The site on this bacterial SgcJ/EcaC family oxidoreductase posed a mixed chemical problem. Acidic side chains, which are costly to strip of water, shared a helical stretch with leucines and serines, beside a strand and loops bearing polar and aromatic groups. The binder, a 114-residue nanobody, had to accommodate charged and greasy surfaces at close quarters. All structures and outcomes described here were computed predictions, and none was measured.

Target sequence: MAVEKLYDDAWNQGDAGMLSSFFTPDAVIINPHGEVVEGRDEFKDLMGSLFLSRFKGSIHESKILRIHFLQGGVAVVDGEATVTEMSEQGDRSVTVVRFTDVMVKDSGRWLISDTRAYVFAPNQQS

Starting nanobody: QVQLVESGGGLVQAEGSLRLSCLVSGDDFGYSLLGWYRQAPGKQREFVARINALGKAKYADSVRGRFTISKDNSKKTLYLQMGSLQPEDTAVYYCRLLSIRAYWGQGTQVTVSS

The two are predicted to dock like this:
């Protein structure tokens, strides 16, 4: 789906305005740490701050794993995203997260109404 | 570790003013999303104001025009100037720093008497 490529491009350009434009105005975003962002505007403000700091120069790459179309222009999209960061010391770190998006079709355009980013439990004995 | 300490709360008469401060220790003040929330007894915590890394502010409708959020990056301090206070503004006010995680202060009580 072309939306995931446009999302990656916006992230990789540090463009919080474009990135947030893929969401509905009242979208709810939950990150892998359980922090909740309410609304497109709060997400734009948050990502704008992160693109000046922790995510400055970071690379976001996503792939779609499954799309499940529901009635009435709603879809549930499962995917995987990889965020590559560089520390100030030049250390490279790679974070892999799963995501599930609820998308709604609005005026011919698919927008994210809800996103949940998460990680699966470790495959290690506890 | 990030710590936030609010101050400046107290008892004030209606139509009065208060200035809240939130001193942030630790890294990332200048690049974080900073905000004020409040909670009256028996109610859910509600958004009051936020200010982003570029200094752009946003306000809840209930306080727009009466409250002003600001920050001083050199002092790592977030401010909330509250004017035209009403009894409905009575609450514990919390500052929040948001990045990948959220950090909250302990809260400061604001009581507006009629």
């Amino acid at each position: 789906m072309a939306v995931e490529k446009l999302y990656d491009d916006a992230w990789n350009q540090g463009d919080a305005g474009m990135l947030s434009s893929f969401f509905t105005p009242d979208a709810v975003i939950i990150n892998p740490h359980g922090e909740v962002v309410e609304g497109r505007d709060e997400f734009k403000d948050l990502m704008g701050s992160l693109f000046l700091s922790r995510f400055k120069g970071s690379i976001h790459e996503s792939k779609i794993l499954r799309i499940h179309f529901l009635q009435g222009g709603v879809a549930v999209v499962d995917g995987e995203a990889t965020v590559t960061e560089m520390s100030e010391q030049g250390d490279r770190s790679v974070t892999v997260v799963r995501f599930t998006d609820v998308m709604v079709k609005d005026s011919g355009r698919w927008l994210i109404s809800d996103t949940r980013a998460y990680v699966f439990a470790p495959n290690q004995q506890s | 570790q990030v710590q936030l300490v609010e101050s400046g709360g107290g008892l004030v008469q209606a139509e009065g003013s208060l200035r809240l401060s939130c001193l942030v220790s630790g890294d990332d003040f200048g690049y974080s999303l900073l905000g004020w929330y409040r909670q009256a007894p028996g109610k859910q915590r509600e958004f009051v104001a936020r200010i982003n890394a570029l200094g752009k502010a946003k306000y809840a409708d209930s306080v727009r025009g009466r409250f002003t959020i600001s920050k001083d990056n050199s002092k790592k301090t977030l401010y909330l100037q509250m004017g035209s206070l009403q009894p409905e503004d009575t609450a514990v006010y919390y500052c929040r720093l948001l990045s990948i995680r959220a950090y909250w202060g302990q809260g400061t009580q604001v009581t507006v008497s009629s």

Numbering ran sequentially along each chain, without an antibody scheme. In the starting model, the binder's CDR1 and CDR2 loops lay along target residues Asp41 to Ser53, while CDR3 also reached target Asn31, His33, Glu35, Arg54 and Phe55. Each mutant was made from the best nanobody so far, called the parent, and compared with it.

The Ala53Asn mutant was predicted to bind about as well as the parent, which was kept. In CDR2, Ala53 had rested against target Ser49 and hydrogen-bonded to it through the backbone. Asparagine also touched and hydrogen-bonded to that serine, so its amide apparently added little.

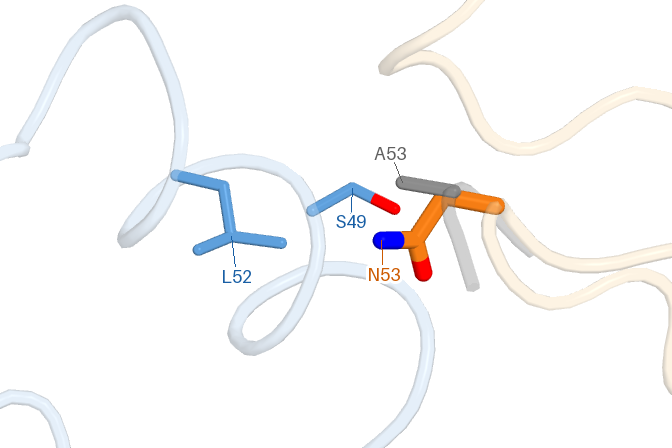
Ala53Asn beside target Ser49 and Leu52, with the old side chain in gray, the new one in orange and target residues in blue. Here and below, any dashes link polar atoms that lie close in one sampled model; the text goes by what most predictions agree on, which may be fewer bonds.

When introduced together, Ser99Arg+Ala102Thr severely impaired predicted binding and were discarded. In CDR3, Ser99 had only grazed target Leu46 and Leu50, while Ala102 made a backbone hydrogen bond to target Glu35. The mutant could not be placed reliably. A bulky charge near the leucines or a branched residue beside that hydrogen bond could have been responsible.

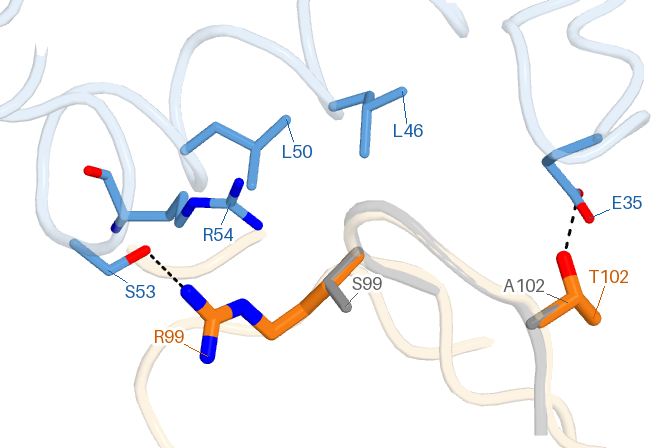
Ser99Arg+Ala102Thr with target Glu35, Leu46, Leu50, Ser53 and Arg54.

The Arg50Tyr+Ile100Ser change sharply decreased computed affinity, and the parent stayed. Arg50 in CDR2 had formed a salt bridge with target Asp45 and leaned on Glu42. Ile100 in CDR3 had nestled among target His33, Leu50, Arg54 and Phe55, its backbone hydrogen-bonded to Asn31. No dependable complex emerged, plausibly because a charge pair and a hydrophobic anchor vanished together.

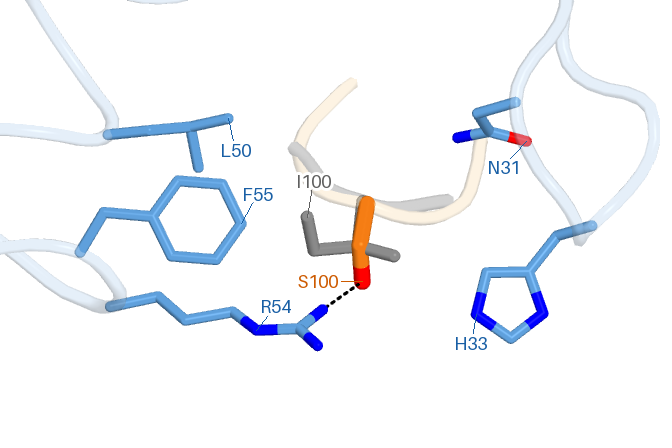
Ile100Ser among target Asn31, His33, Leu50, Arg54 and Phe55.

With Tyr31Leu, the binder gripped the target better in the model, and this mutant became the parent. Leucine lay against target Leu52 and Ser53, as the CDR1 tyrosine had, and binder Tyr37 gained a hydrogen bond to target Glu42. The smaller aliphatic side chain may have let the nanobody settle more favorably against the helix.

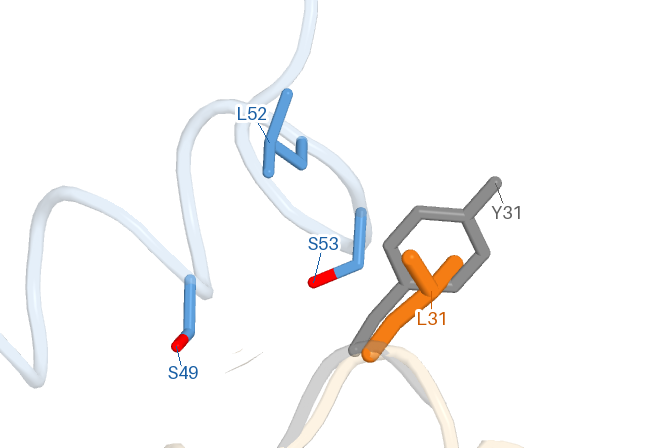
Tyr31Leu near target Ser49, Leu52 and Ser53.

In terms of predicted binding, Leu33Lys made the binder far inferior to the parent and was dropped. Leu33 in CDR1 had sat against target Asp45 and Leu46, and the mutant had no well-defined binding position. Although lysine might seem a partner for the aspartate, this spot probably depended on leucine's shape and nonpolar surface.

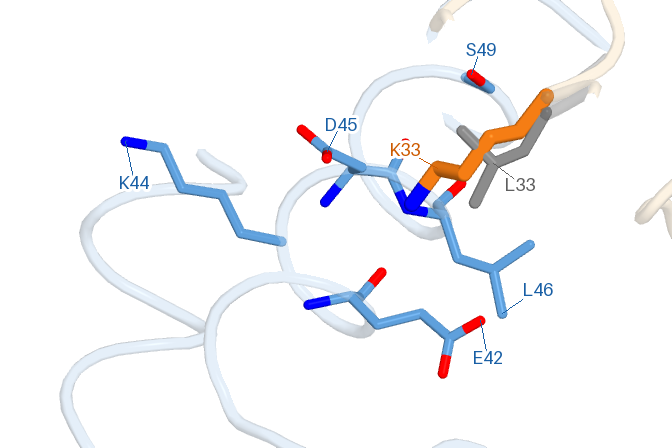
Leu33Lys laid onto the parent's pose, near target Glu42, Asp45, Leu46 and Ser49.

For the Arg96Tyr mutant, modelled binding was far worse, so arginine stayed. This CDR3 residue had formed a salt bridge with target Glu42, and without it the docking became uncertain. A rigid, neutral ring was presumably a poor substitute for a flexible cation facing an acidic surface.

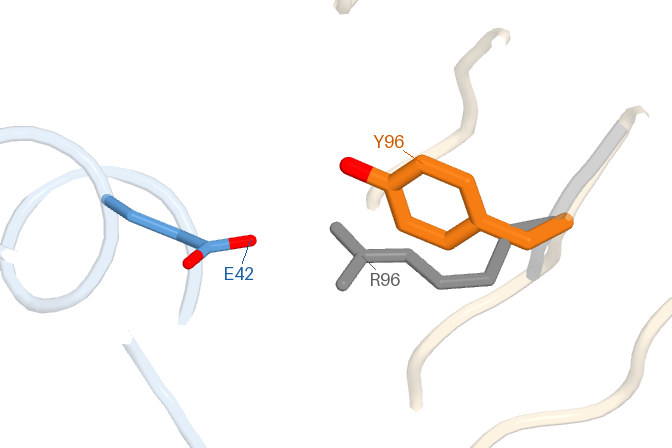
Arg96Tyr laid onto the parent's pose, opposite target Glu42.

Introducing Leu31Pro+Ser99Asp impaired predicted binding, and neither mutation was kept. Pro31 retained contact with target Ser53 and gained a backbone hydrogen bond to Ser49, but lost the packing against Leu52. Asp99, like serine, only brushed target Leu46 and Leu50. The cost could have come from the lost hydrophobic contact, the stiffer loop or a carboxylate near leucines.

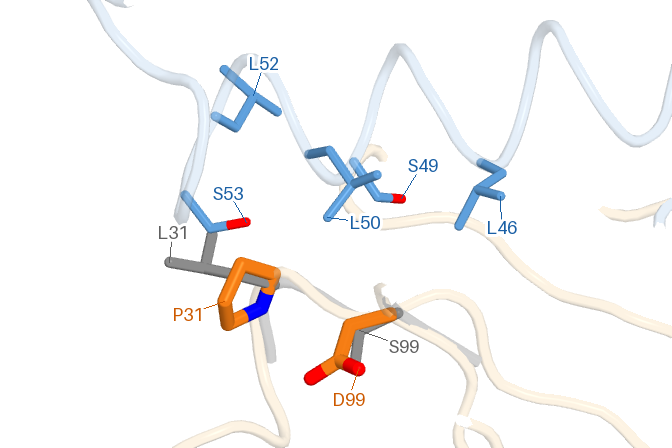
Leu31Pro+Ser99Asp with target Leu46, Ser49, Leu50, Leu52 and Ser53.

The Ile100Leu change left computed affinity essentially unaltered, and the parent kept isoleucine. Leucine preserved the backbone hydrogen bond to target Asn31 and the packing against Leu50, Arg54 and Phe55, though not His33. An aliphatic side chain of equal size seemed to serve about as well.

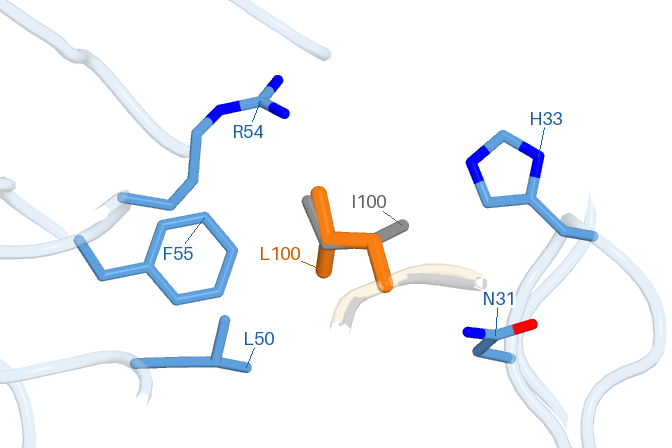
Ile100Leu among target Asn31, His33, Leu50, Arg54 and Phe55.

With Arg50Asn+Leu98Pro, the modelled grip was far worse, and the pair was set aside. Arg50 had paired with target Asp45, touched Glu42 and, in this parent, hydrogen-bonded to the backbone of Asp41. Leu98 in CDR3 had rested on target Leu46. No convincing arrangement remained. Asparagine lacked arginine's reach and charge, and proline may have distorted CDR3, but their effects could not be separated.

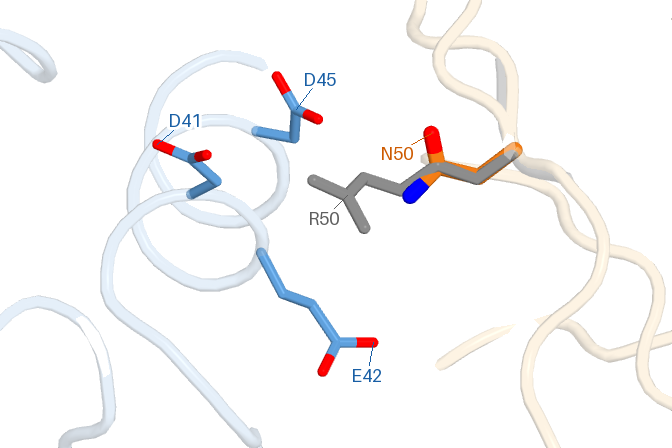
Arg50Asn laid onto the parent's pose, facing target Asp41, Glu42 and Asp45.

Arg96Tyr+Leu98Tyr was expected to make the binder far inferior to the parent and was not retained. It replaced the residues that had paired with target Glu42 and lain against Leu46, leaving no trustworthy pose. Arg96Tyr alone had already been very damaging, so little could be learned about tyrosine at position 98.

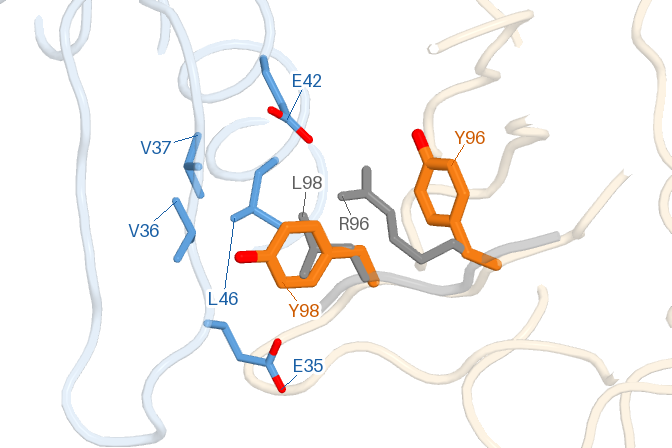
Arg96Tyr+Leu98Tyr with target Glu35, Val36, Val37, Glu42 and Leu46.

The Ala53Val+Leu98Phe mutant was predicted to bind better and became the parent. Val53 gave up the backbone hydrogen bond to target Ser49 but packed against both Ser49 and Leu52. Phe98 only skimmed target Glu42 and Leu46, making less contact with the latter than leucine had.

The surrounding interface shifted too. Binder Leu31 gained a backbone hydrogen bond to target Ser49, and binder Arg96 switched its salt bridge from target Glu42 to Glu35. Binder Tyr37 lost its bond to Glu42, and binder Leu54 lost contact with Leu52. Valine's added nonpolar surface was a plausible contributor, but neither mutation was tested alone.

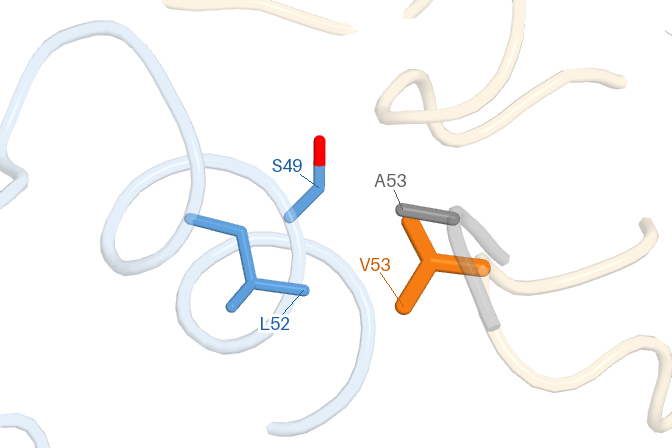
Ala53Val beside target Ser49 and Leu52.

When introduced into this parent, Arg50Pro greatly impaired modelled binding and was rejected. Arginine's salt bridge to target Asp45 and contact with Glu42 gave way to an unresolved pose. Proline may have disturbed the backbone, but every mutant lacking Arg50 had fared badly, consistent with a need for its long, charged side chain.

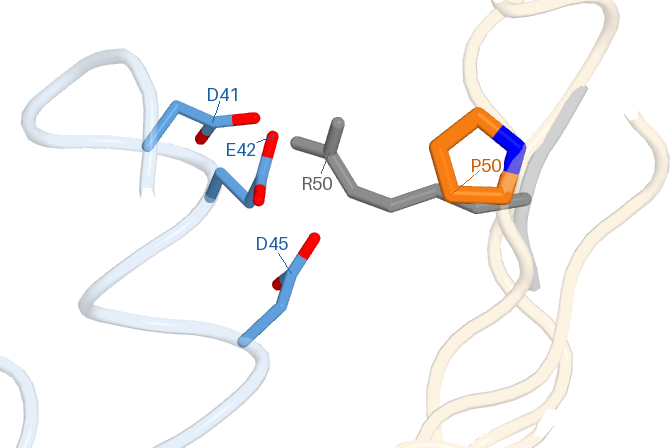
Arg50Pro laid onto the parent's pose, facing target Asp41, Glu42 and Asp45.

The Leu33Ile+Val53Ala change steeply decreased predicted affinity, leaving the parent in place. Leu33 had contacted target Asp45 and Leu46, and Val53 had contacted target Ser49 and Leu52, but the mutant could not be docked with confidence. Earlier parents had tolerated Ala53, which cast suspicion on isoleucine's branching next to the backbone. However, those parents lacked Phe98, so the reversion could also have mattered.

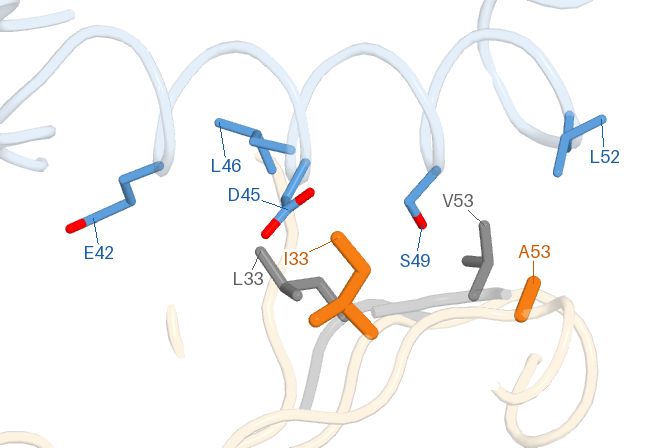
Leu33Ile+Val53Ala with target Glu42, Asp45, Leu46, Ser49 and Leu52.

With Asp28Asn+Gly30Ala, the binder was computed to grip better, and both CDR1 mutations were carried forward. Residue 28 made only glancing contact with target Ser53 before and after, and residue 30 had no stable partner, so the contacts did not explain the gain. Removing a negative charge near an acidic target, or restraining the loop by replacing glycine, might have helped.

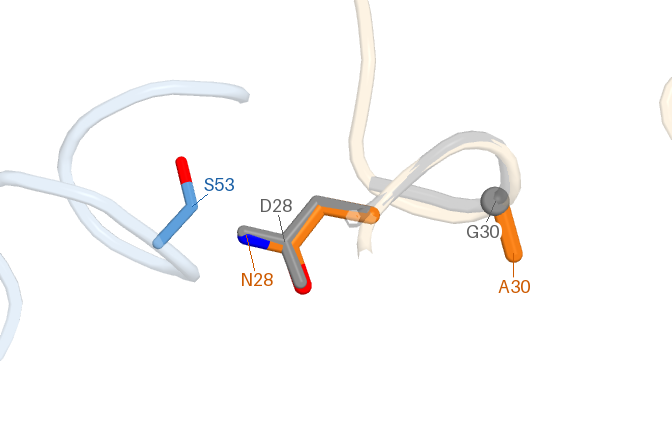
Asp28Asn+Gly30Ala with target Ser53.

For predicted binding, Ile100His left the binder far inferior to the parent and was discarded. Isoleucine had fitted against target His33, Arg54 and Phe55, with its backbone bonded to Asn31, whereas the mutant found no reliable placement. Given that leucine had been tolerated, the flat, polar imidazole probably suited this niche poorly.

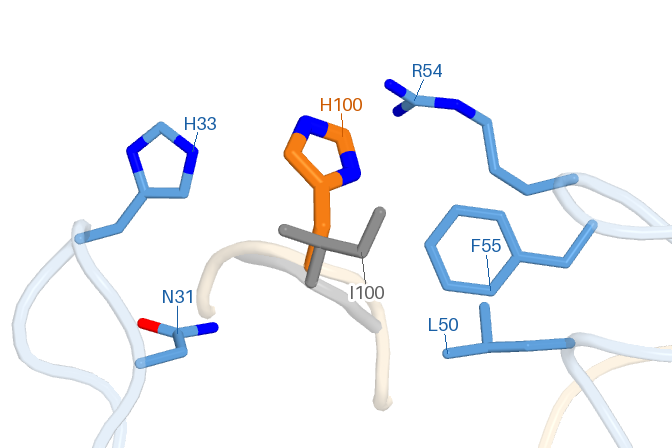
Ile100His laid onto the parent's pose, among target Asn31, His33, Leu50, Arg54 and Phe55.

For the Phe98Arg+Ile100Val mutant, computed binding was far worse, and the parent stood. Phe98 had lightly touched target Glu42 and Leu46, and Ile100 had occupied the niche by target His33, Arg54 and Phe55. The new pose was too uncertain to interpret. Valine may have underfilled that niche, or arginine may have been unwelcome beside Leu46 despite the nearby glutamate.

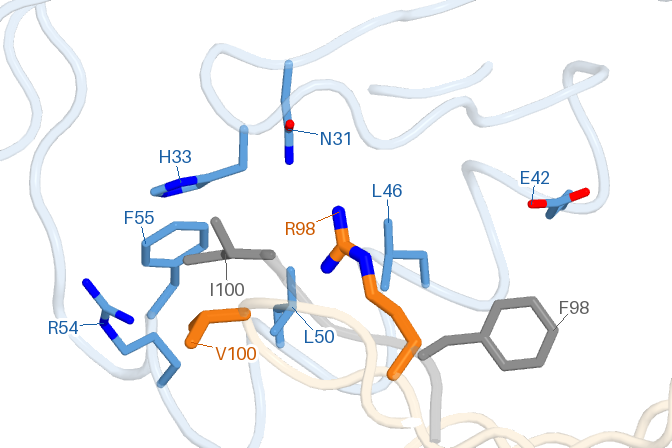
Phe98Arg+Ile100Val laid onto the parent's pose, with target His33, Glu42, Leu46, Arg54 and Phe55.

Introducing Ala57Gly had no appreciable effect on predicted binding, so alanine remained. Neither residue at this CDR2 position made lasting contact with the target, which probably made the methyl group dispensable.

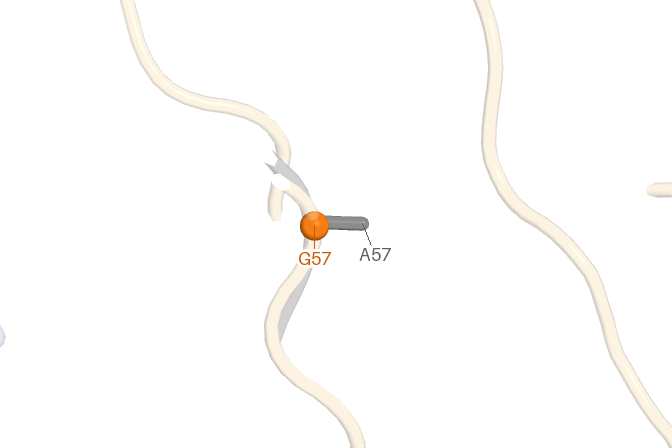
Ala57Gly, with no target residue close enough to be drawn.

The best design overall was Asp28Asn+Gly30Ala+Tyr31Leu+Ala53Val+Leu98Phe. It was predicted to bind far better than the starting nanobody, with a confidently modelled interface.

Final sequence: QVQLVESGGGLVQAEGSLRLSCLVSGDNFALSLLGWYRQAPGKQREFVARINVLGKAKYADSVRGRFTISKDNSKKTLYLQMGSLQPEDTAVYYCRLFSIRAYWGQGTQVTVSS

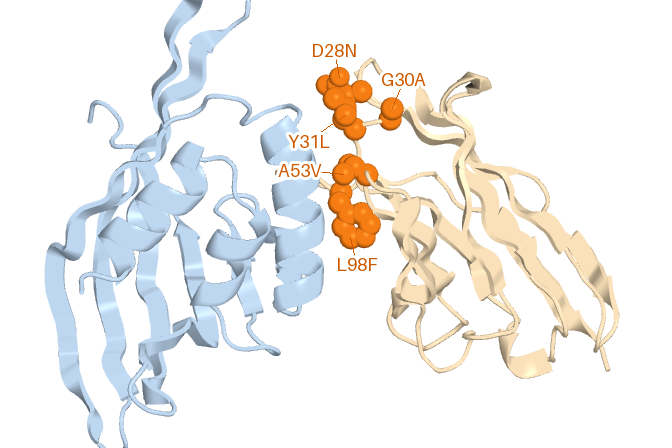
The whole final complex, with the target in pale blue, the binder in pale orange and side chains that differ from the start as orange spheres.

Taken together, the predictions favored a binder that met the acidic part of the helix with charged and polar groups: Arg50 and Asn52 against target Asp45, and Lys58 against target Asp41, although positions 52 and 58 were never varied. Arginine was also preferred to tyrosine at 96, even though its salt bridge was not among the final contacts.

Elsewhere they favored aliphatic side chains: Leu33 against target Asp45 and Leu46, Leu31 and Val53 around target Leu52, and isoleucine or leucine at 100 against target Arg54 and Phe55. Backbone hydrogen bonds from binder positions 31, 100 and 102 to target Ser49, Asn31 and Glu35, respectively, completed the interface. The clearest things to avoid were losing Arg50 or Arg96, lysine at 33 and a polar residue at 100. Charges at 98 or 99 and isoleucine at 33 also looked unfavorable, but only on the evidence of double mutants.